Target, the lysozyme inhibitor LprI-like N-terminal domain-containing protein of Acetobacter okinawensis: MSTGDAAQGVNYAMIACMTHEDTQQDKQLNQAYKATMSRLGPAQKTALRESERAWIKNRSAPCDKKLAGEDGQMAQVDAAGCHLDETINRIIFIENYK

Starting binder, a nanobody numbered sequentially along its chain: QVQLQESGGGLVQAGGSLRLSCAASGSVFSIYGLDWDRQAPGKQRELVATIINSYYINYADSVKGRFTISRDNAKNTVYLQMNSLKPEDTAVYYCNARVWILGENYVKYWGQGTQVTVSS

This is the structural model for those sequences.
């Protein structure tokens, strides 16, 4: 058994776990978005919607940089963690939107 | 609503290349993940490539090293670069996407397919 086989299995499991958690956080983001929108006035609704539109288009860019220039499953794990953190941070932003 | 539109299929000689595109348009959304499948006449539909976000990518053994899946989130488009094409790659290629829509739940969408024909 090469050293790569065991390490590859662990990294694959981490990516799968983070991918599952990302889908749960996206659902929570939608819930936060609905709740926040229900308390905002029309101008604030428009602003938040446009902010979320821009964020959705650009959410992956900083995380995709972790895939550039580095080979292997560790770059994928780092990118997956980055995507998860971006989503969690955005939920907090939405919940506190004024 | 979100719509998926495949393009880039066609006729190519063996050894040639094609790039398929699956473009998503519509509501405010993010493509969570996308599969490229293919189906040749008389055969079962098979998974060719998967991308989830930008960090999880997987290929069928029959295409590894020849096909590359990638995405452009600004354009909401996923690509399948197909190099070193063989006659056995002849099939209808389908994209199907799991889409997260802002303010709604996940929804799965299917494209209509694009024909790829590889002549010897």
């Amino acid at each position: 058994m090469s050293t790569g086989d065991a390490a590859q299995g662990v990294n694959y499991a981490m990516i799968a776990c983070m991918t599952h958690e990302d889908t749960q956080q996206d659902k929570q983001l939608n819930q936060a978005y609905k709740a926040t929108m229900s308390r905002l006035g029309p101008a604030q609704k428009t602003a938040l919607r446009e902010s979320e539109r821009a964020w959705i288009k650009n959410r992956s860019a900083p995380c995709d940089k972790k895939l550039a220039g580095e080979d292997g499953q560790m770059a994928q794990v780092d990118a997956a963690g980055c995507h998860l953190d971006e989503t969690i941070n955005r939920i907090i932003f939405i919940e506190n939107y004024k | 609503q979100v719509q998926l539109q495949e393009s880039g299929g066609g006729l190519v000689q063996a050894g040639g290349s094609l790039r398929l595109s699956c473009a998503a348009s519509g509501s405010v959304f993010s493509i969570y993940g996308l599969d490229w499948d293919r189906q040749a006449p008389g055969k079962q539909r098979e998974l060719v490539a998967t991308i989830i976000n930008s960090y999880y990518i997987n290929y069928a053994d029959s295409v590894k090293g020849r096909f590359t899946i990638s995405r452009d989130n600004a354009k909401n488009t996923v690509y399948l670069q197909m190099n070193s094409l063989k006659p056995e790659d002849t099939a209808v290629y389908y994209c199907n996407a799991r889409v997260w829509i802002l303010g709604e739940n996940y929804v799965k969408y299917w494209g209509q397919g694009t024909q790829v024909t590889v002549s010897s």

The site is a helical surface with a hydrophobic patch around the target's Ile15, Ala79 and Ala80, a polar stretch from Thr19 to Asn30, and a flank around Tyr33 and Ile56. The binder initially covers the patch with its CDR2 loop and reaches the rest mainly through CDR1 and CDR3. All structures and binding effects here are computed, not measured.

## Variant 1

Aspartate goes in place of Ile52, threonine in place of Tyr55 and leucine in place of Gly103. The old residues meet, respectively, the target's Thr19, its hydrophobic patch, and its Asn30 and Lys34. Predicted affinity turns out far lower. No reliable pose emerges, so the cause stays open, though burying a charge at 52 could be costly.

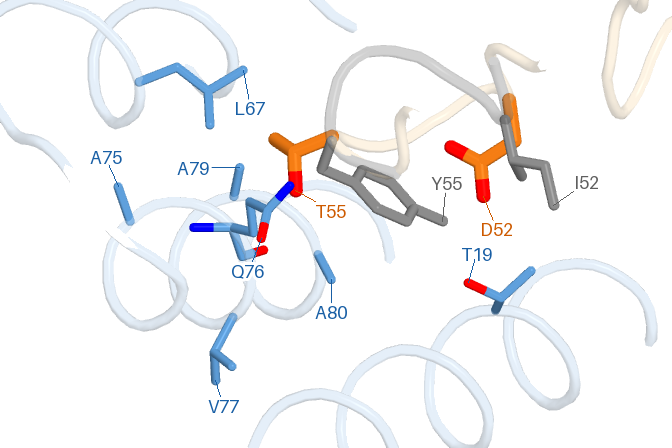
Asp52 and Thr55, overlaid on the earlier pose near target Thr19 and Ala79, with old side chains gray, new ones orange and target residues blue. Here and below, any dashes link polar atoms that lie close in one sampled model; the description keeps to bonds found in a majority of the models.

## Variant 2

Leucine in place of Tyr56 accompanies histidine in place of Trp100. The tyrosine rests on the target's Ile15, while the tryptophan spans its Asp26, Leu29, Asn30 and Ile56. It seems that this variant binds more strongly in the model, and it becomes the parent sequence.

Leu56 settles against the target's Met18, Thr19, Asp22, Ala80 and His83, and His100 hydrogen-bonds to its Asp26. Leucine's branched shape may fit here better than a flat ring, but either swap could account for the gain.

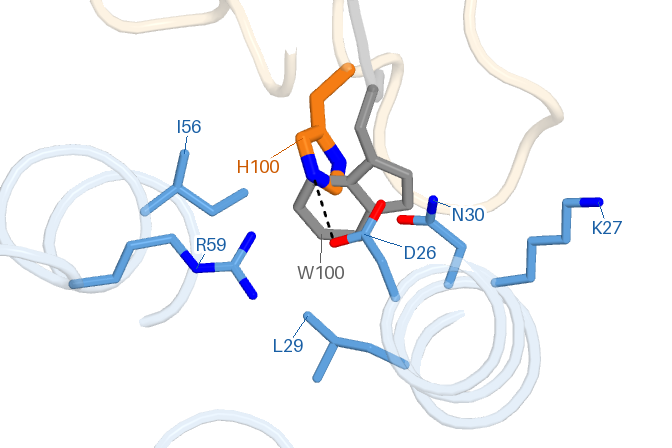
Histidine in place of Trp100, near target Asp26, Asn30 and Ile56.

## Variant 3

Asparagine goes in place of Tyr32 and threonine in place of Tyr106. Tyr32 now hydrogen-bonds to the target's Asp22 and Thr23 and lies against its Asp26 and Arg59; Tyr106 has no lasting contact. Computed affinity decreases relative to the parent sequence. Asn32 only grazes the target's Arg59 and Thr106 its Asp26, suggesting that asparagine is too short to replace tyrosine's network.

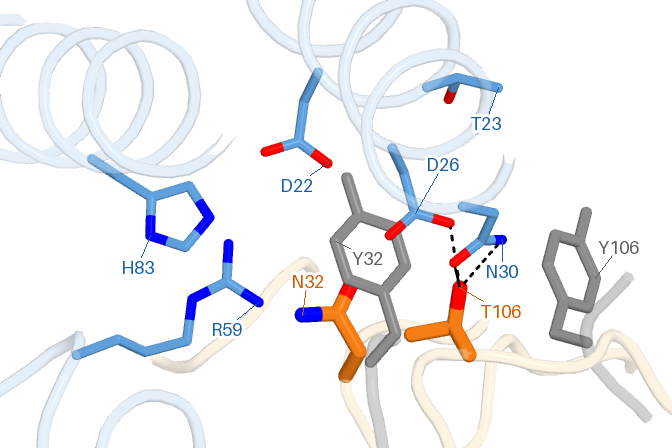
Asn32 and Thr106, near target Asp22, Asp26 and Arg59.

## Variant 4

Consider phenylalanine in place of Tyr32, with tyrosine in place of Arg98, which brushes the target's Thr23. The pair is predicted to worsen binding greatly, and no dependable pose is found. Phenylalanine keeps the ring but lacks the hydroxyl, a plausible handicap beside the target's Asp22, although the swap at 98 may also contribute.

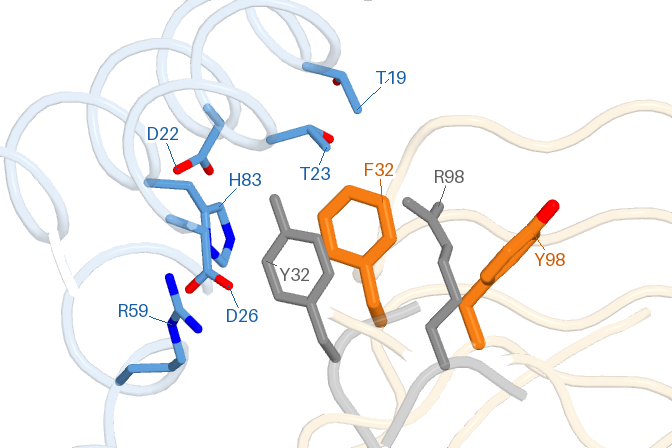
Phe32 and Tyr98, near target Asp22 and Thr23.

## Variant 5

Serine goes in place of Tyr55, and lysine in place of both Asn58 and Arg98. Tyr55 covers the target's Leu67, Gln76, Ala79, Ala80 and His83; the other two scarcely reach it. The variant loses much of its predicted affinity. Ser55 retains only the target's Ala80, Lys58 bonds to its Tyr12, and Lys98 makes no stable contact. The three effects cannot be separated.

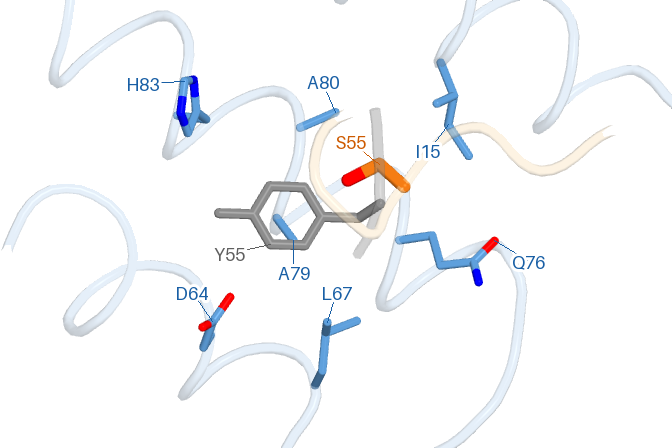
Serine in place of Tyr55, near target Gln76, Ala79 and Ala80.

## Variant 6

Isoleucine goes in place of Tyr32, threonine in place of Ile57 and histidine in place of Arg98. Besides the Tyr32 network and Arg98's light contact, this involves a backbone hydrogen bond from Ile57 to the target's Thr19. Modelled affinity turns out much lower. Ile32 merely skims the target's Asp26 and Arg59, Thr57 loses the bond, and His98 holds nothing. The missing polar anchors probably matter.

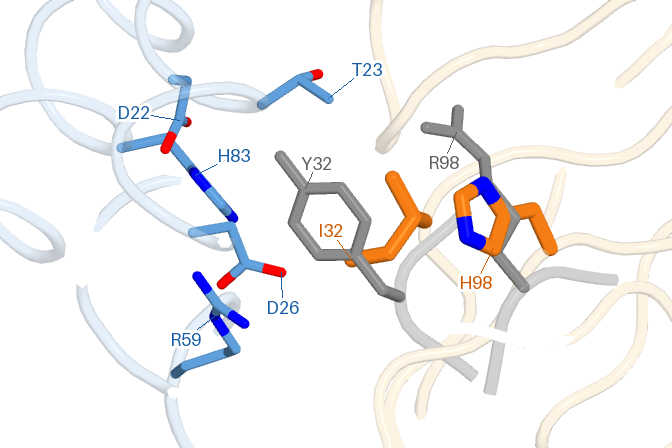
Ile32 and His98, near target Asp22, Thr23 and Arg59.

## Variant 7

Asparagine in place of Phe29 joins phenylalanine in place of Leu102. Phe29 leans on the target's Lys57, and Leu102 on its Tyr33, Glu52 and Ile56. This variant appears, by computation, to bind about as strongly as the parent sequence, which is retained. Phe102 adds the target's Arg53, while Asn29 makes only glancing contact, so a small gain may offset a small loss.

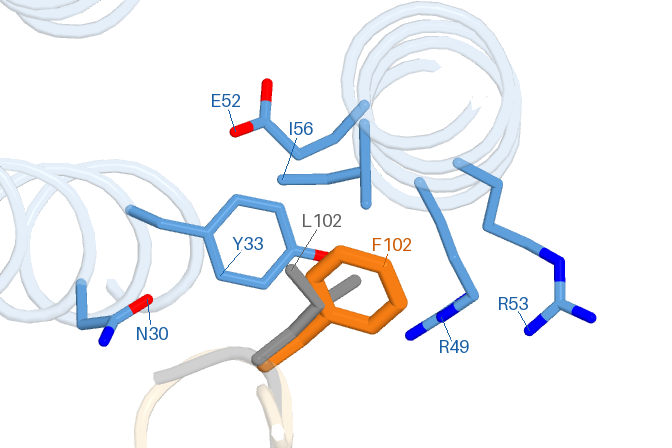
Phenylalanine in place of Leu102, near target Tyr33, Arg53 and Ile56.

## Variant 8

Glutamine goes in place of Phe29, beside the target's Lys57, and phenylalanine in place of both Tyr55 and Leu56, on its hydrophobic patch. Predicted affinity falls sharply. Gln29 meets the target's Ile56, and Phe55 stays on the patch without its backbone bond to Gln76. Phe56 turns to the target's Tyr12 and Ile15, echoing the original tyrosine and hinting that rings miss leucine's niche.

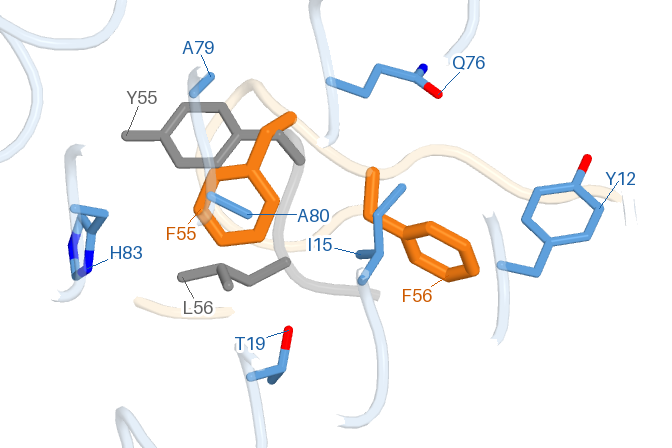
Phe55 and Phe56, near target Tyr12, Ile15 and Ala80.

## Variant 9

Consider serine in place of Gly33, glycine in place of Asn53 and arginine in place of Ile101. Only Asn53 holds the target, through a hydrogen bond to His83. Together the swaps improve predicted binding, giving a new parent sequence.

None of the new residues makes a firm contact, so the gain has no direct explanation. The loops may settle differently: Gly103 and Tyr106 regain bonds to the target's Asn30 and Asp26, while Tyr55 and His100 lose theirs to its Gln76 and Asp26.

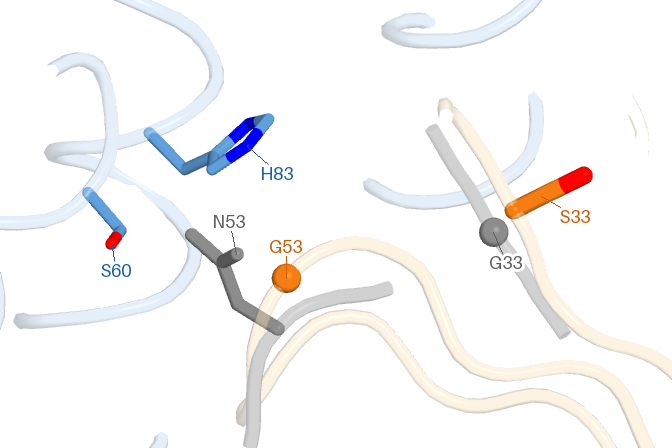
Gly53 and Ser33, with target Ser60 and His83.

## Variant 10

Alanine in place of Val28, which has no persistent contact, comes with asparagine in place of Tyr32, which bridges the target's Asp22, Thr23, Asp26 and Arg59. The variant loses computed affinity heavily. The binder shifts, with Ala28 meeting the target's Arg53 and Asn32 keeping only a bond to its Asp22. Polarity alone seems insufficient at 32.

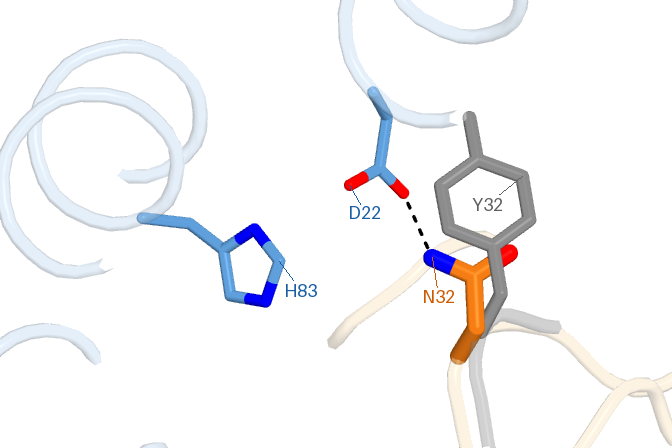
Asparagine in place of Tyr32 near target Asp22 and His83, with the old binder overlaid on the new pose.

## Variant 11

Tryptophan goes in place of Phe29, which rests on the target's Lys57, and serine in place of Tyr55, which rests on its Leu67, Ala79 and Ala80. Predicted affinity turns out higher, and this becomes the parent sequence.

Trp29 covers the target's Ile56 as well as Lys57. Ser55 keeps both alanines and restores the backbone bond to the target's Gln76, while Ser54 bonds to its Asp64. The broader ring and a less crowded CDR2 may both help. Serine also appears in variant 5, so its value may depend on the accompanying residues.

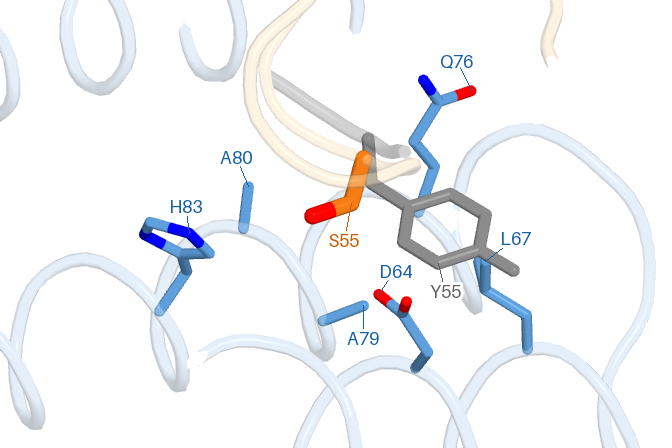
Serine in place of Tyr55, near target Asp64, Gln76 and Ala79.

## Variant 12

Tyrosine returns in place of Ser55, on the target's alanines, with threonine in place of Tyr106, now bonded to its Asp26. It seems that this variant binds far less strongly in the model. Tyr55 bonds to the target's Asp64 while Ser54 loses that partner, and Thr106 barely reaches its Asp26. The ring's added contacts apparently fail to repay these losses.

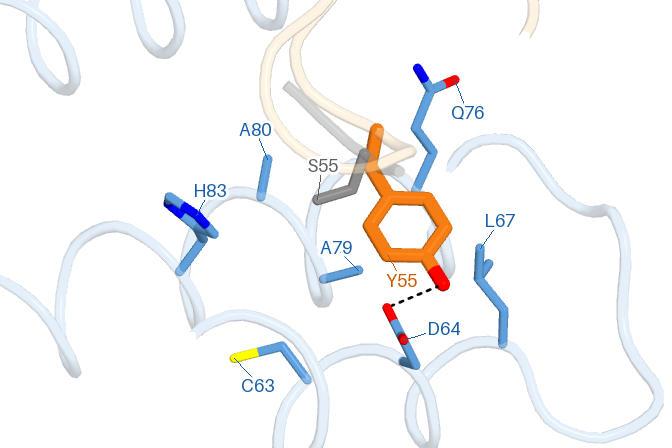
Tyrosine in place of Ser55, near target Cys63, Asp64 and Leu67.

## Variant 13

Leucine goes in place of Ile57 and histidine in place of Tyr106, residues that hydrogen-bond to the target's Thr19 and Asp26, respectively. Computed affinity roughly matches that of the parent sequence, which stays. Both bonds survive, probably because leucine preserves the backbone's position and histidine, like tyrosine, offers a donor on a ring.

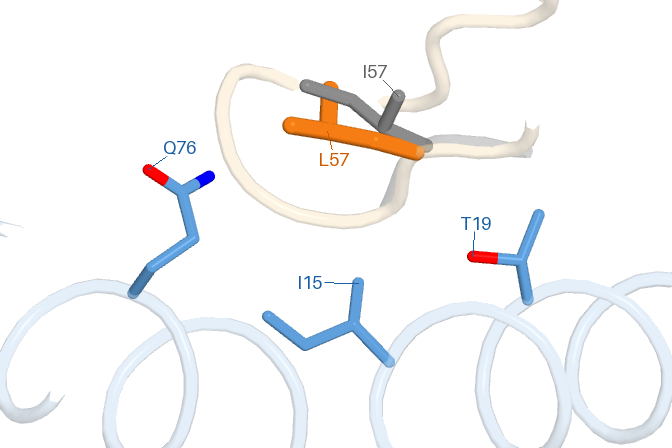
Leucine in place of Ile57, near target Ile15 and Thr19.

## Variant 14

Consider glycine in place of Asn105, which has no regular partner, and threonine in place of Tyr106, partner of the target's Asp26. The pair is expected to weaken binding severely. Without a trustworthy pose the reason is uncertain, but threonine may fall short of the aspartate while glycine loosens CDR3.

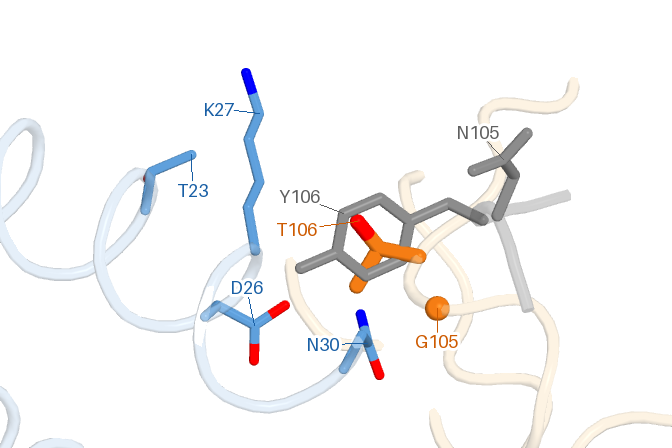
Gly105 and Thr106, near target Asp26 and Asn30.

## Variant 15

Tyrosine in place of Ser55, beside the target's Gln76 and alanines, is paired with lysine in place of Asn58, which skims its Ala16 and Thr19. The variant suffers a large loss of predicted affinity and has no convincing pose. Lys58 also features in variant 5, which makes it suspect, though crowding at 55 could contribute.

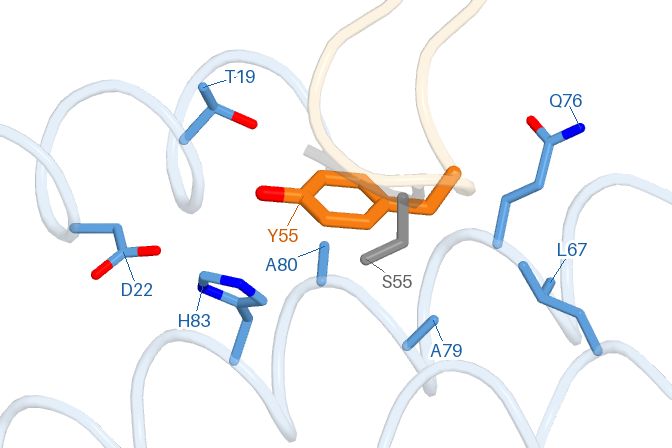
Tyrosine in place of Ser55, near target Gln76, Ala79 and Ala80.

## Variant 16

Threonine goes in place of Ile57, bonded to the target's Thr19, and tryptophan in place of Leu102, seated on its Tyr33, Glu52 and Arg53. Modelled affinity turns out far lower. The binder moves: both new residues barely meet the target, and Tyr32 trades its backbone partners for the target's His83. Tryptophan may be too large where phenylalanine fits, and threonine again loses the bond at 57.

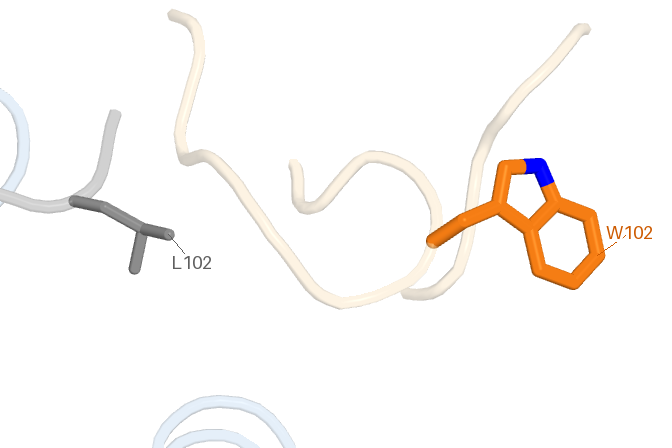
Tryptophan in place of Leu102, with the old binder overlaid on the new pose and no target residue close enough to draw.

## Variant 17

Lysine in place of Tyr32, at the heart of the polar stretch, accompanies valine in place of Glu104, which grazes the target's Asn30. The variant appears to bind much less strongly in the computation, and its pose is unresolved. Lysine could pair with the target's aspartates, but it lacks tyrosine's ring and would sit near the target's positive Arg59.

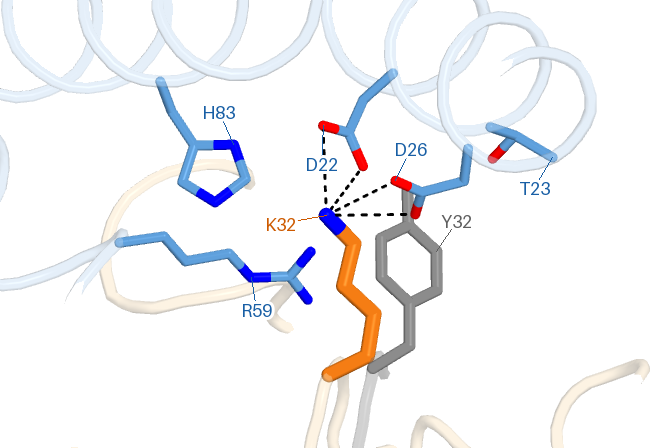
Lysine in place of Tyr32, near target Asp22, Asp26 and Arg59.

## Variant 18

Leucine goes in place of Ile52 and tryptophan in place of Gly53, both only lightly touching the target around His83. Predicted affinity drops steeply. Leu52 meets the target's Thr19 and Asp22, and Trp53 bonds to its Asp22 and presses on Arg59, Ser60 and His83. However, Tyr32 loses the target's Arg59, Ser54 its Asp64 and Ser55 its Ala79, suggesting that the added bulk displaces better contacts.

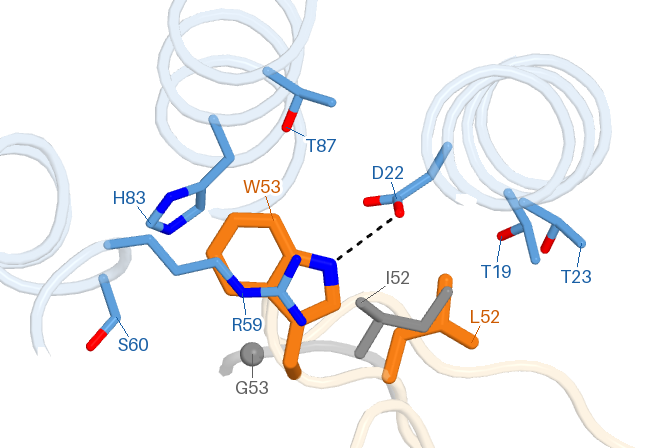
Leu52 and Trp53, near target Asp22, Arg59 and His83.

## Variant 19

Consider phenylalanine in place of Tyr32, bonded to the target's Asp22 and Thr23, with tyrosine in place of Ser55, beside its Gln76. The pair worsens predicted binding greatly and yields no credible pose. A missing hydroxyl at 32 and crowding at 55 both fit the earlier variants.

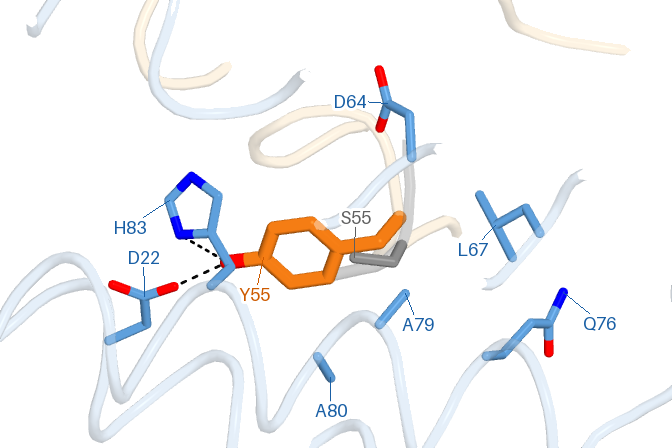
Tyrosine in place of Ser55, near target Asp64, Gln76 and Ala80.

## What the target favors

The best design is variant 11: QVQLQESGGGLVQAGGSLRLSCAASGSVWSIYSLDWDRQAPGKQRELVATIIGSSLINYADSVKGRFTISRDNAKNTVYLQMNSLKPEDTAVYYCNARVHRLGENYVKYWGQGTQVTVSS

It carries Trp29, Ser33, Gly53, Ser55, Leu56, His100 and Arg101. It is predicted to bind far better than the starting nanobody, with a confidently modelled interface.

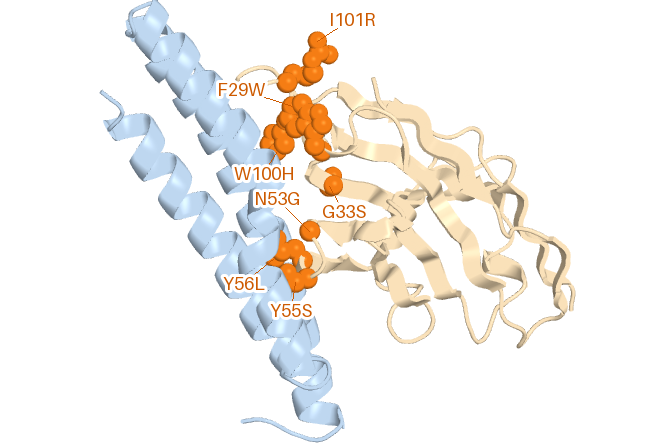
The final complex, with the target pale blue, the binder pale orange and side chains that differ from the start as orange spheres.

The predictions favor tyrosine at binder position 32, where a ring and hydroxyl engage the target's Asp22, Thr23, Asp26 and Arg59. Every variant replacing it fares worse, although none changes it alone. In CDR2 they favor compact residues: glycine at 53, serines at 54 and 55 facing the target's Asp64 and Gln76, leucine at 56 near its Met18 and Ala80, and isoleucine or leucine at 57, bonding through the backbone to its Thr19.

On the flank, the favored arrangement has a broad ring at 29 over the target's Ile56 and Lys57, His100 against its Ile56 and Arg59, and leucine or perhaps phenylalanine at 102 by its Tyr33. Gly103 offers its backbone to the target's Asn30, and tyrosine or histidine at 106 reaches its Asp26.

On the evidence of combined swaps, the predictions discourage tryptophan at 53 or 102, rings at 56, threonine at 57 or 106, lysine at 58, replacing Arg98, and restoring tyrosine at 55. Extra contacts appear useful only when the existing anchors stay in place.